Redesigning a minibinder against a UspA domain-containing protein

The target is a UspA domain-containing protein from unclassified Alphaproteobacteria: MTGDVNFPLFMVCIDSQQHESAAISYACQHALASGGRIGLFQTMELDEFQNWATVEDKMKQELREAGEKELWHIAGHIKETYNLIPEFYIEEGMPLDALIRLSAQENLFEIIVSCEKSDLPDYMDVKKVRKLLAPIVFTPEKTI

The starting design is an 81-residue minibinder: MSEELRRALEELEEAYADVLELYDYAMDSLRLWVRLERAGSPEAKRAMKQFIILARMYFRQMRRFERAFERFIEELEREAR

Backbone model:
Amino acid sequence: MTGDVNFPLFMVCIDSQQHESAAISYACQHALASGGRIGLFQTMELDEFQNWATVEDKMKQELREAGEKELWHIAGHIKETYNLIPEFYIEEGMPLDALIRLSAQENLFEIIVSCEKSDLPDYMDVKKVRKLLAPIVFTPEKTI
Amino acid sequence: MSEELRRALEELEEAYADVLELYDYAMDSLRLWVRLERAGSPEAKRAMKQFIILARMYFRQMRRFERAFERFIEELEREAR
């Protein structure tokens, strides 16, 4: 067993609209420099039942499929560009609550959130951020 | 070809491409887990969990492909009338 910092996990919080390129670049460059790993984090409604009786159930499944497609599409680009194989972290509920749990379980080294993320305020609740066991980094859009 | 049939064919082709791409990713993940398991690596359990996630994504995309295929066949039957 390696120590908790031998394979640092850099967790990128993915927006389903995929405006996370600065966050991805930051995380991948630091993972390469440290011998670390990439995690792709997204919150989704995880429906364990195959009940298609309602329009809401069908719509939830379609949203889940679209979100999952975005994750493995991003993973493919990371593998092509950086030769890294990302790990997937798909959780339910509020993102900071999920990240607090993950920071205690996964030896999470750093959480990366793009300043361009559409749900950015959900990551800025100071009372919850104080409970994280890993630092959170907000990446601006690169202009140079 | 009708516009409805064209759209059903396009949806089918997209779903098929997605299944193939995700299958390749899932198989890479499986091979990693097996390699780590055989080496007695402490990372083997983490790799196993990731493969399960990818396998579940694959099963969902297979179901999407099946639905797209059924829609395509239905449109083809309408054209055959």
């Amino acid at each position: 067993m390696t120590g908790d910092v031998n394979f640092p996990l850099f967790m990128v919080c993915i927006d389903s609209q995929q405006h996370e390129s600065a966050a991805i670049s930051y995380a991948c460059q630091h993972a390469l420099a440290s011998g670390g790993r990439i995690g792709l984090f997204q919150t989704m409604e995880l429906d364990e039942f195959q009940n298609w009786a309602t329009v809401e159930d069908k719509m939830k499944q379609e949203l889940r499929e679209a979100g999952e497609k975005e994750l493995w599409h991003i993973a493919g680009h990371i593998k092509e560009t950086y030769n890294l194989i990302p790990e997937f972290y798909i959780e339910e509920g509020m993102p900071l609550d999920a990240l607090i749990r993950l920071s205690a379980q996964e030896n999470l080294f750093e959480i990366i959130v793009s300043c361009e993320k559409s749900d950015l305020p959900d990551y800025m609740d100071v009372k919850k951020v104080r409970k994280l066991l890993a630092p959170i980094v907000f990446t601006p859009e690169k202009t140079i | 070809m009708s516009e409805e049939l064209r759209r059903a064919l396009e949806e089918l082709e997209e779903a098929y491409a997605d299944v193939l791409e995700l299958y390749d990713y899932a198989m890479d993940s499986l091979r990693l887990w097996v390699r780590l398991e055989r080496a007695g690596s402490p990372e083997a359990k983490r790799a196993m969990k990731q493969f399960i996630i990818l396998a579940r994504m694959y099963f969902r995309q297979m179901r999407r492909f099946e639905r797209a295929f059924e829609r395509f066949i239905e449109e083809l039957e309408r054209e055959a009338r």

None of these binders has been made or tested, so every structure and binding effect here is a prediction.

Does the first candidate, P42L+R46M, bind better or worse than the starting design? Worse; predicted binding drops, and the starting design remains the parent sequence. In the binder's second helix, P42 has no steady contact, while R46 lies against target R37 and E87 and forms a salt bridge with E106. Methionine removes a like charge beside R37 but cannot keep that bridge. The candidate has no reliable placement on the target, so the cause is unclear.

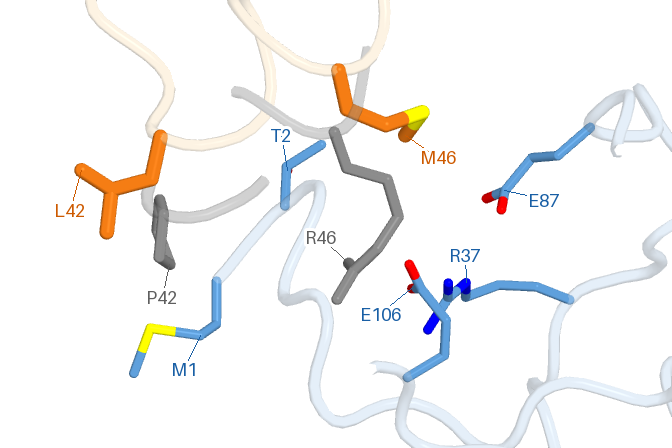
P42L+R46M near target R37, E87 and E106, with old side chains in gray, new ones in orange and target residues in blue. These views use one predicted model apiece and draw its polar contacts as dashes; the text counts only contacts that most of the models share.

Does E43D+R46I give better affinity than the parent sequence? No, predicted affinity is poorer. D43 reaches target V5, where E43 had no steady partner, but I46 only grazes target R37 and E87 and loses the bridge to E106. The new contact may be too little compensation.

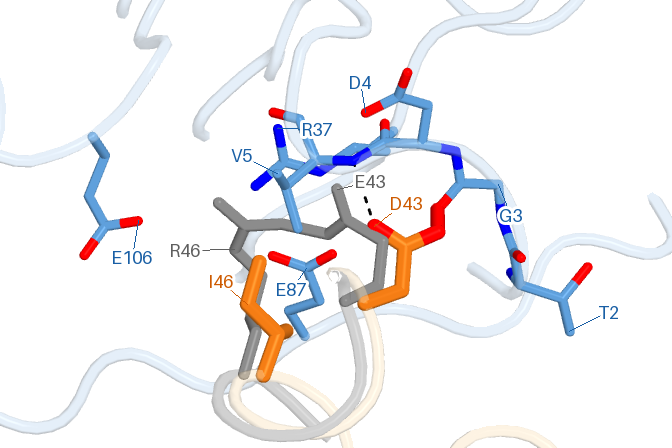
E43D+R46I with target V5, R37, E87 and E106.

Would M57V+R67K strengthen the binder's grip? No, the modelled grip is far weaker. In the parent's second helix, M57 rests against target E68, F88 and I90, and R67 pairs with target E65. Lysine keeps the charge, whereas short, branched valine probably lacks methionine's reach. That points toward position 57, though there is no dependable bound structure to check.

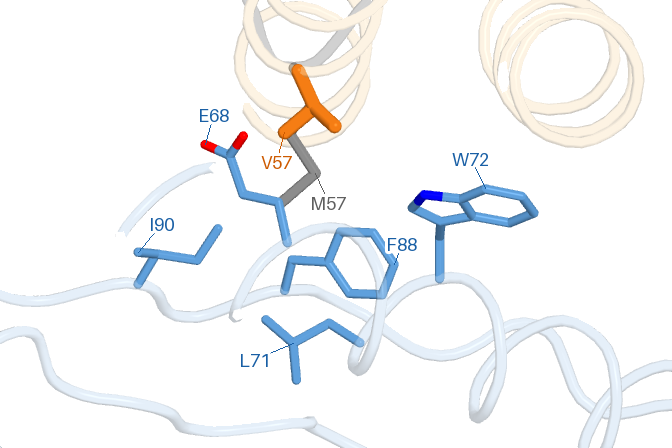
M57V among target E68, L71, W72, F88 and I90.

Is E14R+Q50Y a poorer binder than the parent sequence? Yes, it is predicted to be far poorer, with no settled position on the target. E14, in the first helix, forms a salt bridge with target K69, which arginine would repel. Q50, in the second, lies against target E87 and F88 and hydrogen bonds to the F88 backbone, a fit that bulky tyrosine may not reproduce.

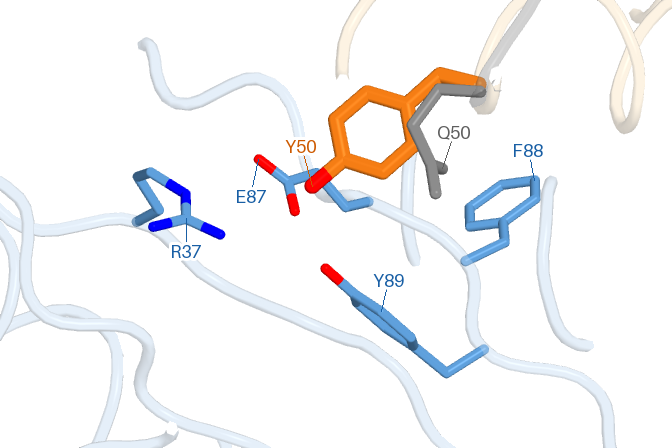
Q50Y, overlaid on the parent's pose, beside target R37, E87, F88 and Y89.

Is L22M+P42V+Q50Y affinity-enhancing, affinity-reducing or affinity-neutral? Strongly affinity-reducing, by prediction, and no convincing complex emerges. The parent's L22 touches target W72, while P42 has no regular partner. Tyrosine again replaces the Q50 amide that bonds to the target's strand, making it a shared suspect in two failures, although it is never changed alone.

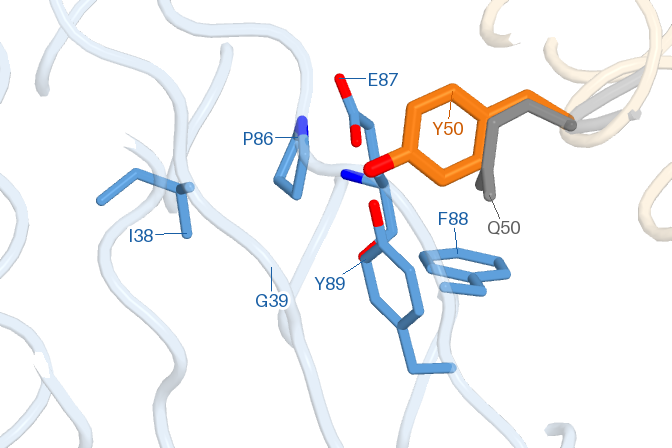
Q50Y, overlaid on the parent's pose, with target I38, P86, E87 and F88.

If you were considering ordering D18I+Q50G, should you expect better or worse binding? Much worse; computed binding falls sharply and the placement is uncertain. D18, in the first helix, touches target W72 and pairs its charge with K69, which isoleucine cannot do. Glycine removes the Q50 side chain and may also loosen the second helix.

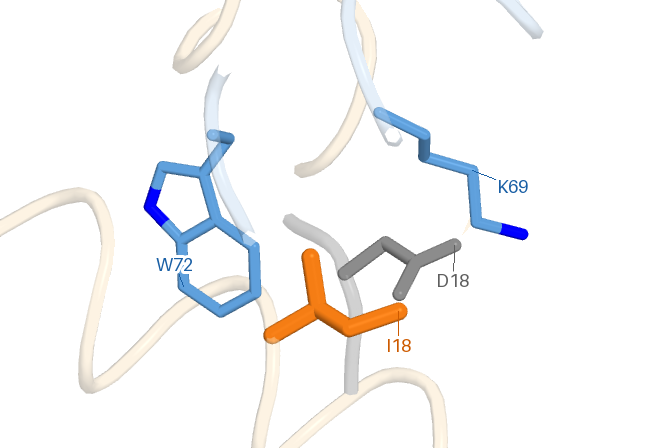
D18I next to target K69 and W72.

Does S29I+I53Q improve on the parent's affinity? Yes, predicted affinity is better, and this candidate becomes the parent sequence. In the first helix, I29 leans on target K79, where serine had no steady contact. In the second, Q53 keeps isoleucine's contact with target F88 and adds a hydrogen bond to its backbone. An amide plausibly suits this spot because a strand's exposed backbone offers polar partners.

The binder also shifts. Its Y25 gains a hydrogen bond to the target A75 backbone and contact with G76, and its L32 meets target I85. Binder E14 and D28 lose their bridges to target K69 and K79, and binder D18 leaves target W72, so the benefit may reflect the whole rearrangement.

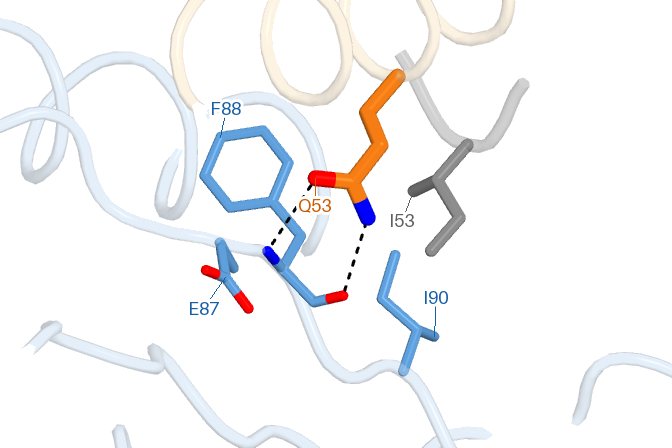
I53Q beside target E87, F88 and I90.

Would E21Q+Q50G+M57T tighten the hold on the target? No, the predicted hold is far weaker, with no trustworthy pose. In the new parent, E21 hydrogen bonds to target H73, Q50 now bonds to the target P86 backbone, and M57 nestles among target E68, L71, W72 and F88. Glutamine could still hydrogen bond, but glycine and threonine probably leave gaps in the middle of the interface.

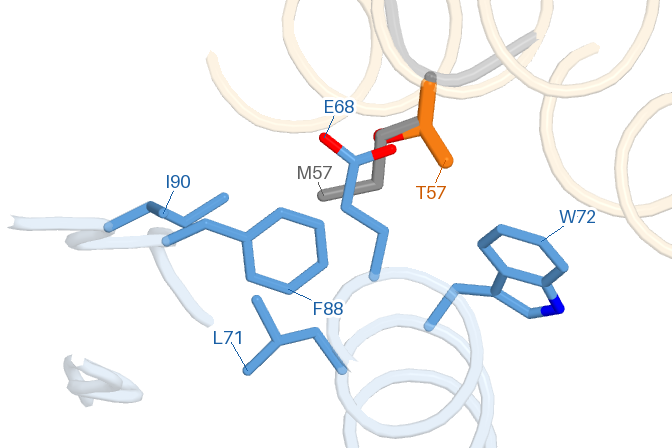
M57T, overlaid on the parent's pose, among target E68, L71, W72 and F88.

Does R46E+L54A make a poorer binder? Yes, a far poorer one in the prediction, and it cannot be placed with confidence. The parent's R46 lies against target R37, and its L54 against target F88. Glutamate looks like a sensible partner for R37, but alanine gives up most of the hydrophobic surface that meets F88, which may outweigh any benefit.

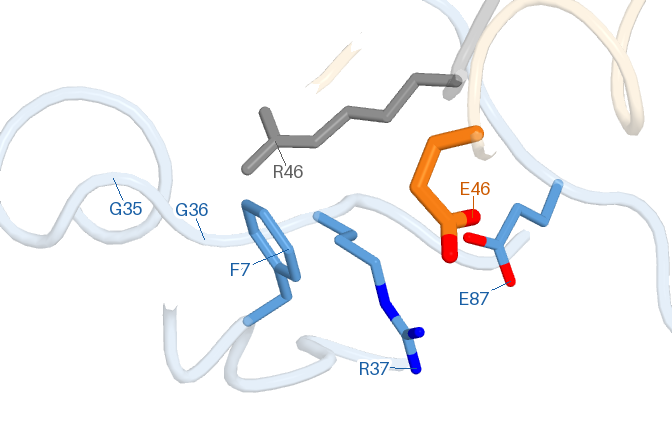
R46E near target F7, R37 and E87.

How should Q53M+M57I be categorised for affinity? It is predicted to be affinity-reducing. M53 touches target F88 and I90 but loses glutamine's backbone hydrogen bond, while I57 keeps target E68 and W72 and lets go of L71 and F88. The binder's E14 and D28 salt bridges return as its Y25 bond to target A75 disappears. Those exposed charge pairs seem a poor exchange for the lost bonds and packing.

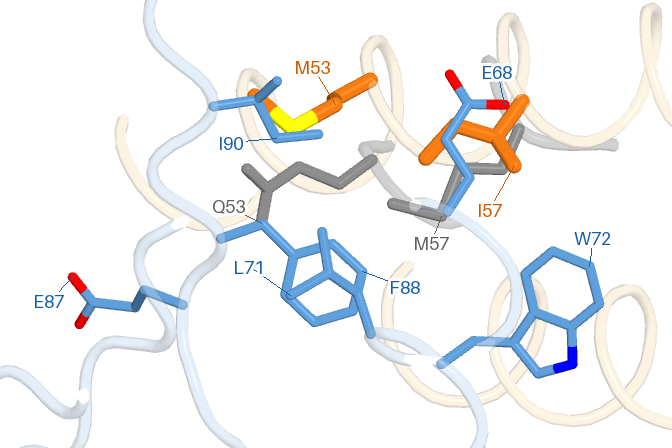
Q53M+M57I with target E68, L71, W72, F88 and I90.

Does L32I+R46M bind better or worse than the parent sequence? Better; predicted binding improves, and both changes carry forward. Position 32, in the first helix, trades target I85 for K79, and binder I29 picks up I85. M46 stays against target R37 without arginine's positive charge, which may relieve repulsion. R46M also appeared in the first, worse candidate, but with a different companion and in a parent where R46 still had a salt bridge to lose.

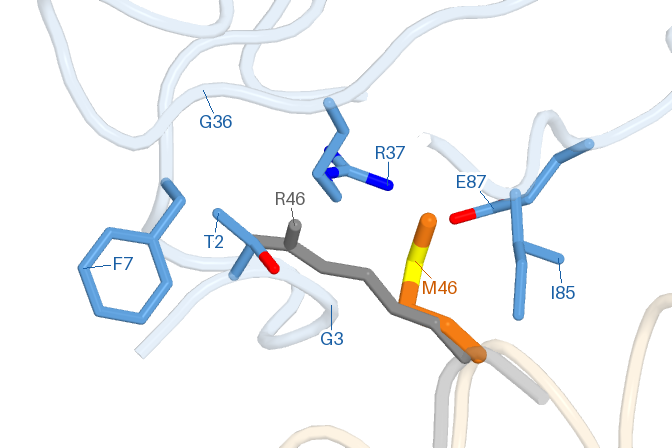
R46M near target F7, R37, I85 and E87.

Does M46Q+Q50M+L54S offer higher affinity? No, computed affinity is much lower. Q46 swaps contact with target R37 for a hydrogen bond to E87. M50 also meets E87 but gives up target I85 and the bond to the P86 backbone, and S54 no longer holds target F88. Binder Y25 loses its backbone bond too. Together these losses suggest that the exact arrangement of polar and hydrophobic side chains along the second helix matters.

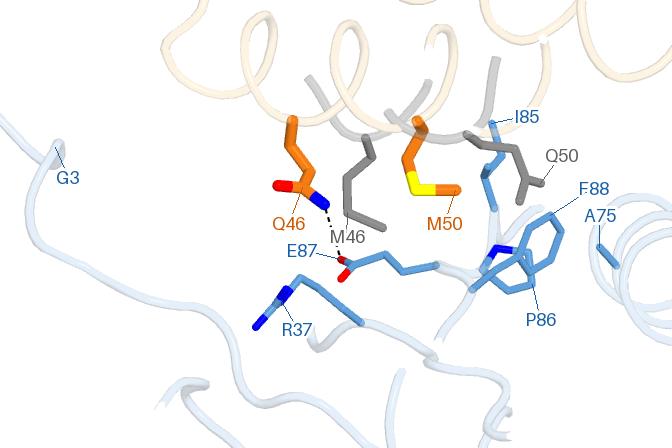
M46Q+Q50M with target R37, I85, P86, E87 and F88.

Would Y25F+Q61L+R64W strengthen the grip? Yes, modelled binding is stronger, making this the parent sequence. Binder R64 touched target E65, whereas W64 spreads across target W52, Q61, E62 and E65. Binder L61, like the glutamine before it, only brushes E65. F25 stays against target A75 and G76 but loses the hydrogen bond and the contact with K79. Elsewhere, binder E11 and R60 gain salt bridges while R67 loses one. Tryptophan's broad ring is a plausible contributor, though it is not tested alone.

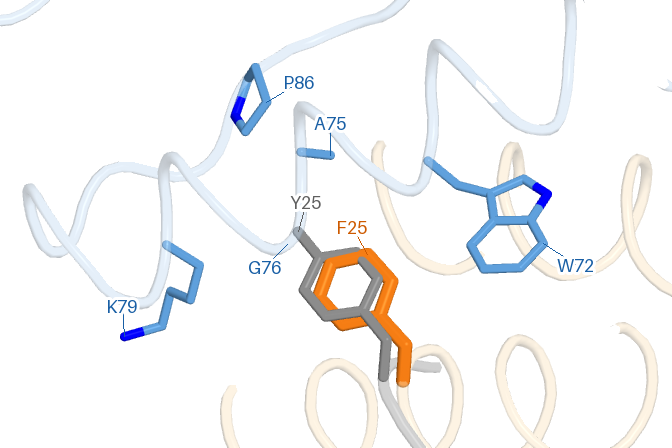
Y25F beside target W72, A75, G76 and K79.

Is L22I+E43N+A47W a poorer binder than this parent? Yes, it is expected to be far poorer, and its bound position is unresolved. The parent's L22 rests on target W72, while its E43 and A47 only skim target T2 and I85, respectively. Tryptophan may be too large for the space at 47, or isoleucine's branching may fit W72 badly.

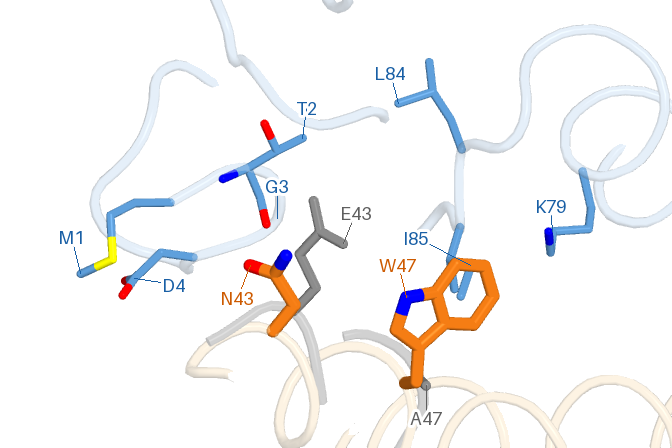
E43N+A47W, overlaid on the parent's pose, near target T2, K79, L84 and I85.

Does F25M+I32V+R67H enhance affinity, reduce it or leave it alone? It greatly reduces predicted affinity, leaving no reliable complex. In the parent, F25 covers target A75 and G76, I32 meets target K79, and R67 meets target W52. Alanine and glycine make a shallow patch on the target helix that probably suits a flat ring better than methionine, and the other two changes shorten contacting side chains.

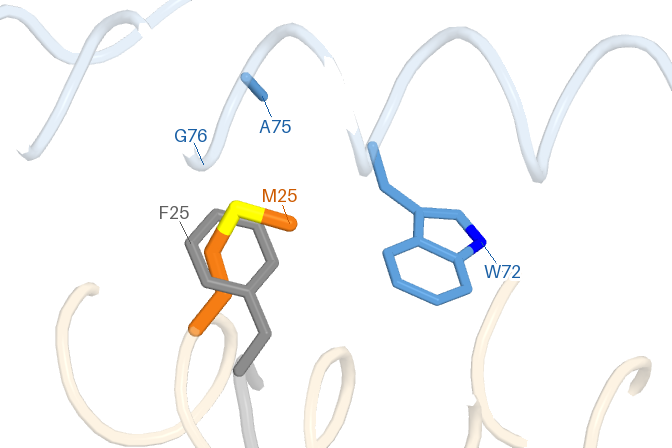
F25M beside target W72, A75 and G76.

Does F25Y+V34R+P42L give better affinity than the parent sequence? Yes, computed affinity is better, and all three changes are kept. Y25 regains the hydrogen bond to the target A75 backbone while still covering A75 and G76. L42 lies against target F7 and R37, where proline touched M1. Position 34, in the first helix, has no steady contact before or after, so contacts cannot explain any part it plays.

Binder I29 and I32 also gain target I85, and binder E14 recovers its bridge to target K69. The restored bond and extra hydrophobic contact may both help, although P42L's presence in the first candidate cautions that context matters.

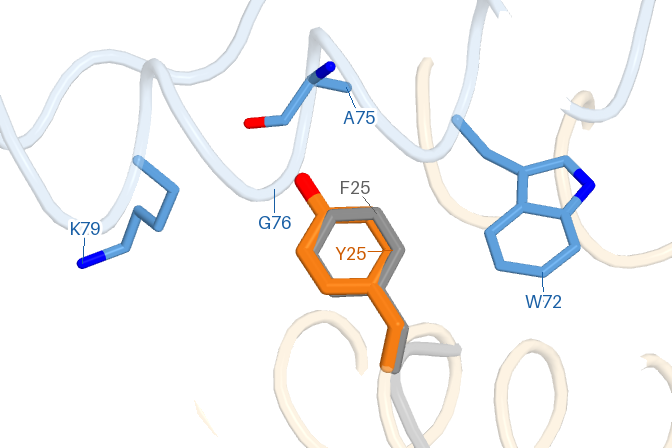
F25Y beside target W72, A75, G76 and K79.

Would E21R+L22K give a firmer hold? No, the predicted hold is much weaker, without a clear binding pose. The parent's E21 and L22 both lie against target W72, and E21 hydrogen bonds to target H73. The changes put two positive charges near target K69 and remove a hydrophobic partner for W72, both probably unfavorable.

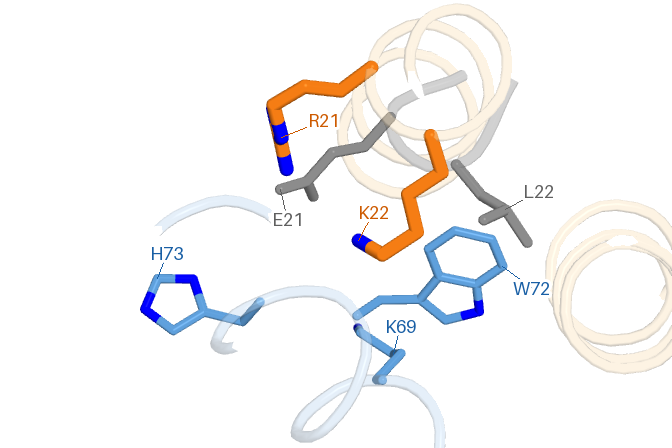
E21R+L22K with target K69, W72 and H73.

Is L22W+Y25Q a weaker binder than the parent sequence? Yes, far weaker by prediction, and its placement is doubtful. Tryptophan may crowd target W72 where leucine fits. Glutamine can form hydrogen bonds, but it lacks the ring that Y25 lays over target A75 and G76.

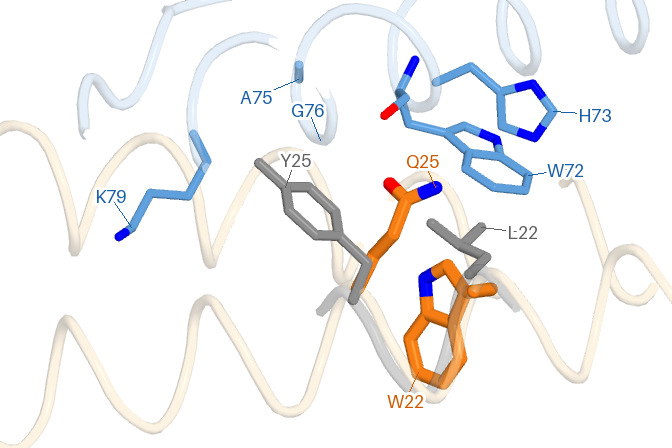
L22W+Y25Q, overlaid on the parent's pose, near target W72, H73, A75 and G76.

Where does I32Q+Q53V+L61I fall: enhancing, reducing or neutral? It is predicted to be strongly affinity-reducing. Q32 hydrogen bonds to target K79 in place of isoleucine's packing against K79 and I85. V53 touches target F88 without bonding to its backbone, and binder position 61 goes from grazing target E65 to grazing W72. The binder shifts, its Y25 loses the bond to target A75, and its M46 leaves target I85 and P86. Once again, replacing Q53 accompanies the loss of two backbone bonds, hinting that it helps set the pose.

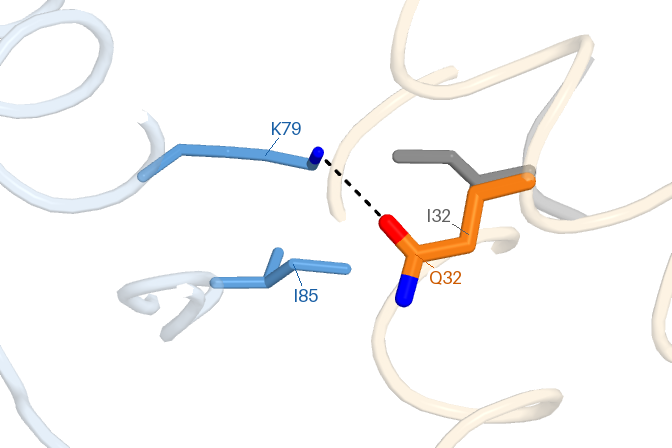
I32Q next to target K79 and I85.

The best design overall comes from the F25Y+V34R+P42L candidate. It differs from the start by S29I+L32I+V34R+P42L+R46M+I53Q+Q61L+R64W and is predicted to bind far better, with a confidently modelled interface.

Its sequence is: MSEELRRALEELEEAYADVLELYDYAMDILRIWRRLERAGSLEAKMAMKQFIQLARMYFRLMRWFERAFERFIEELEREAR

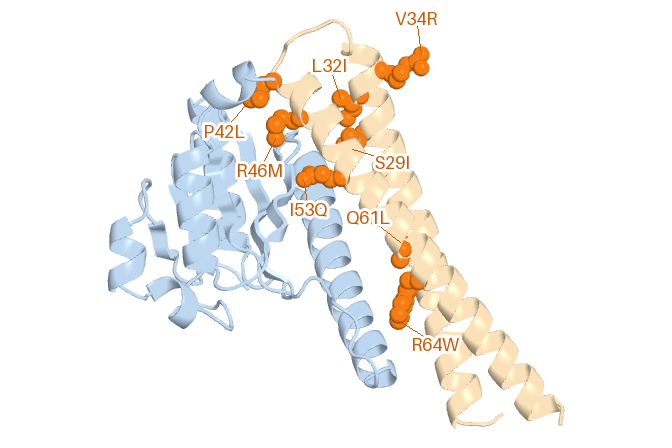
The final complex, with the target in pale blue, the binder in pale orange and side chains that differ from the start as orange spheres.

So what does this target want? The predictions favor hydrogen bonds to its backbone, surrounded by hydrophobic packing. Binder Q50 and Q53 bond to target P86 and F88, while binder L54 and M57 press against F88. Position 25 favors an aromatic ring over target A75 and G76, with phenylalanine tolerated and tyrosine adding a backbone bond. Nearby, leucine at 22 suits target W72, and acidic side chains at 14, 18 and 21 complement target K69 and H73.

At the edges, the favored binder has isoleucines at 29 and 32 by target I85 and K79, leucine at 42 and methionine at 46 by target R37, and tryptophan at 64 along the target helix from K58 to E65. Since the changes all came in groups, these individual roles are inferences.

The predictions disfavor candidates that replace Q50 or Q53, shorten the side chains at 54 or 57, remove the ring at 25, exchange L22, or bring positive charge toward target K69. They also suggest that an extra surface salt bridge is not worth the loss of a backbone hydrogen bond and the packing around Q53.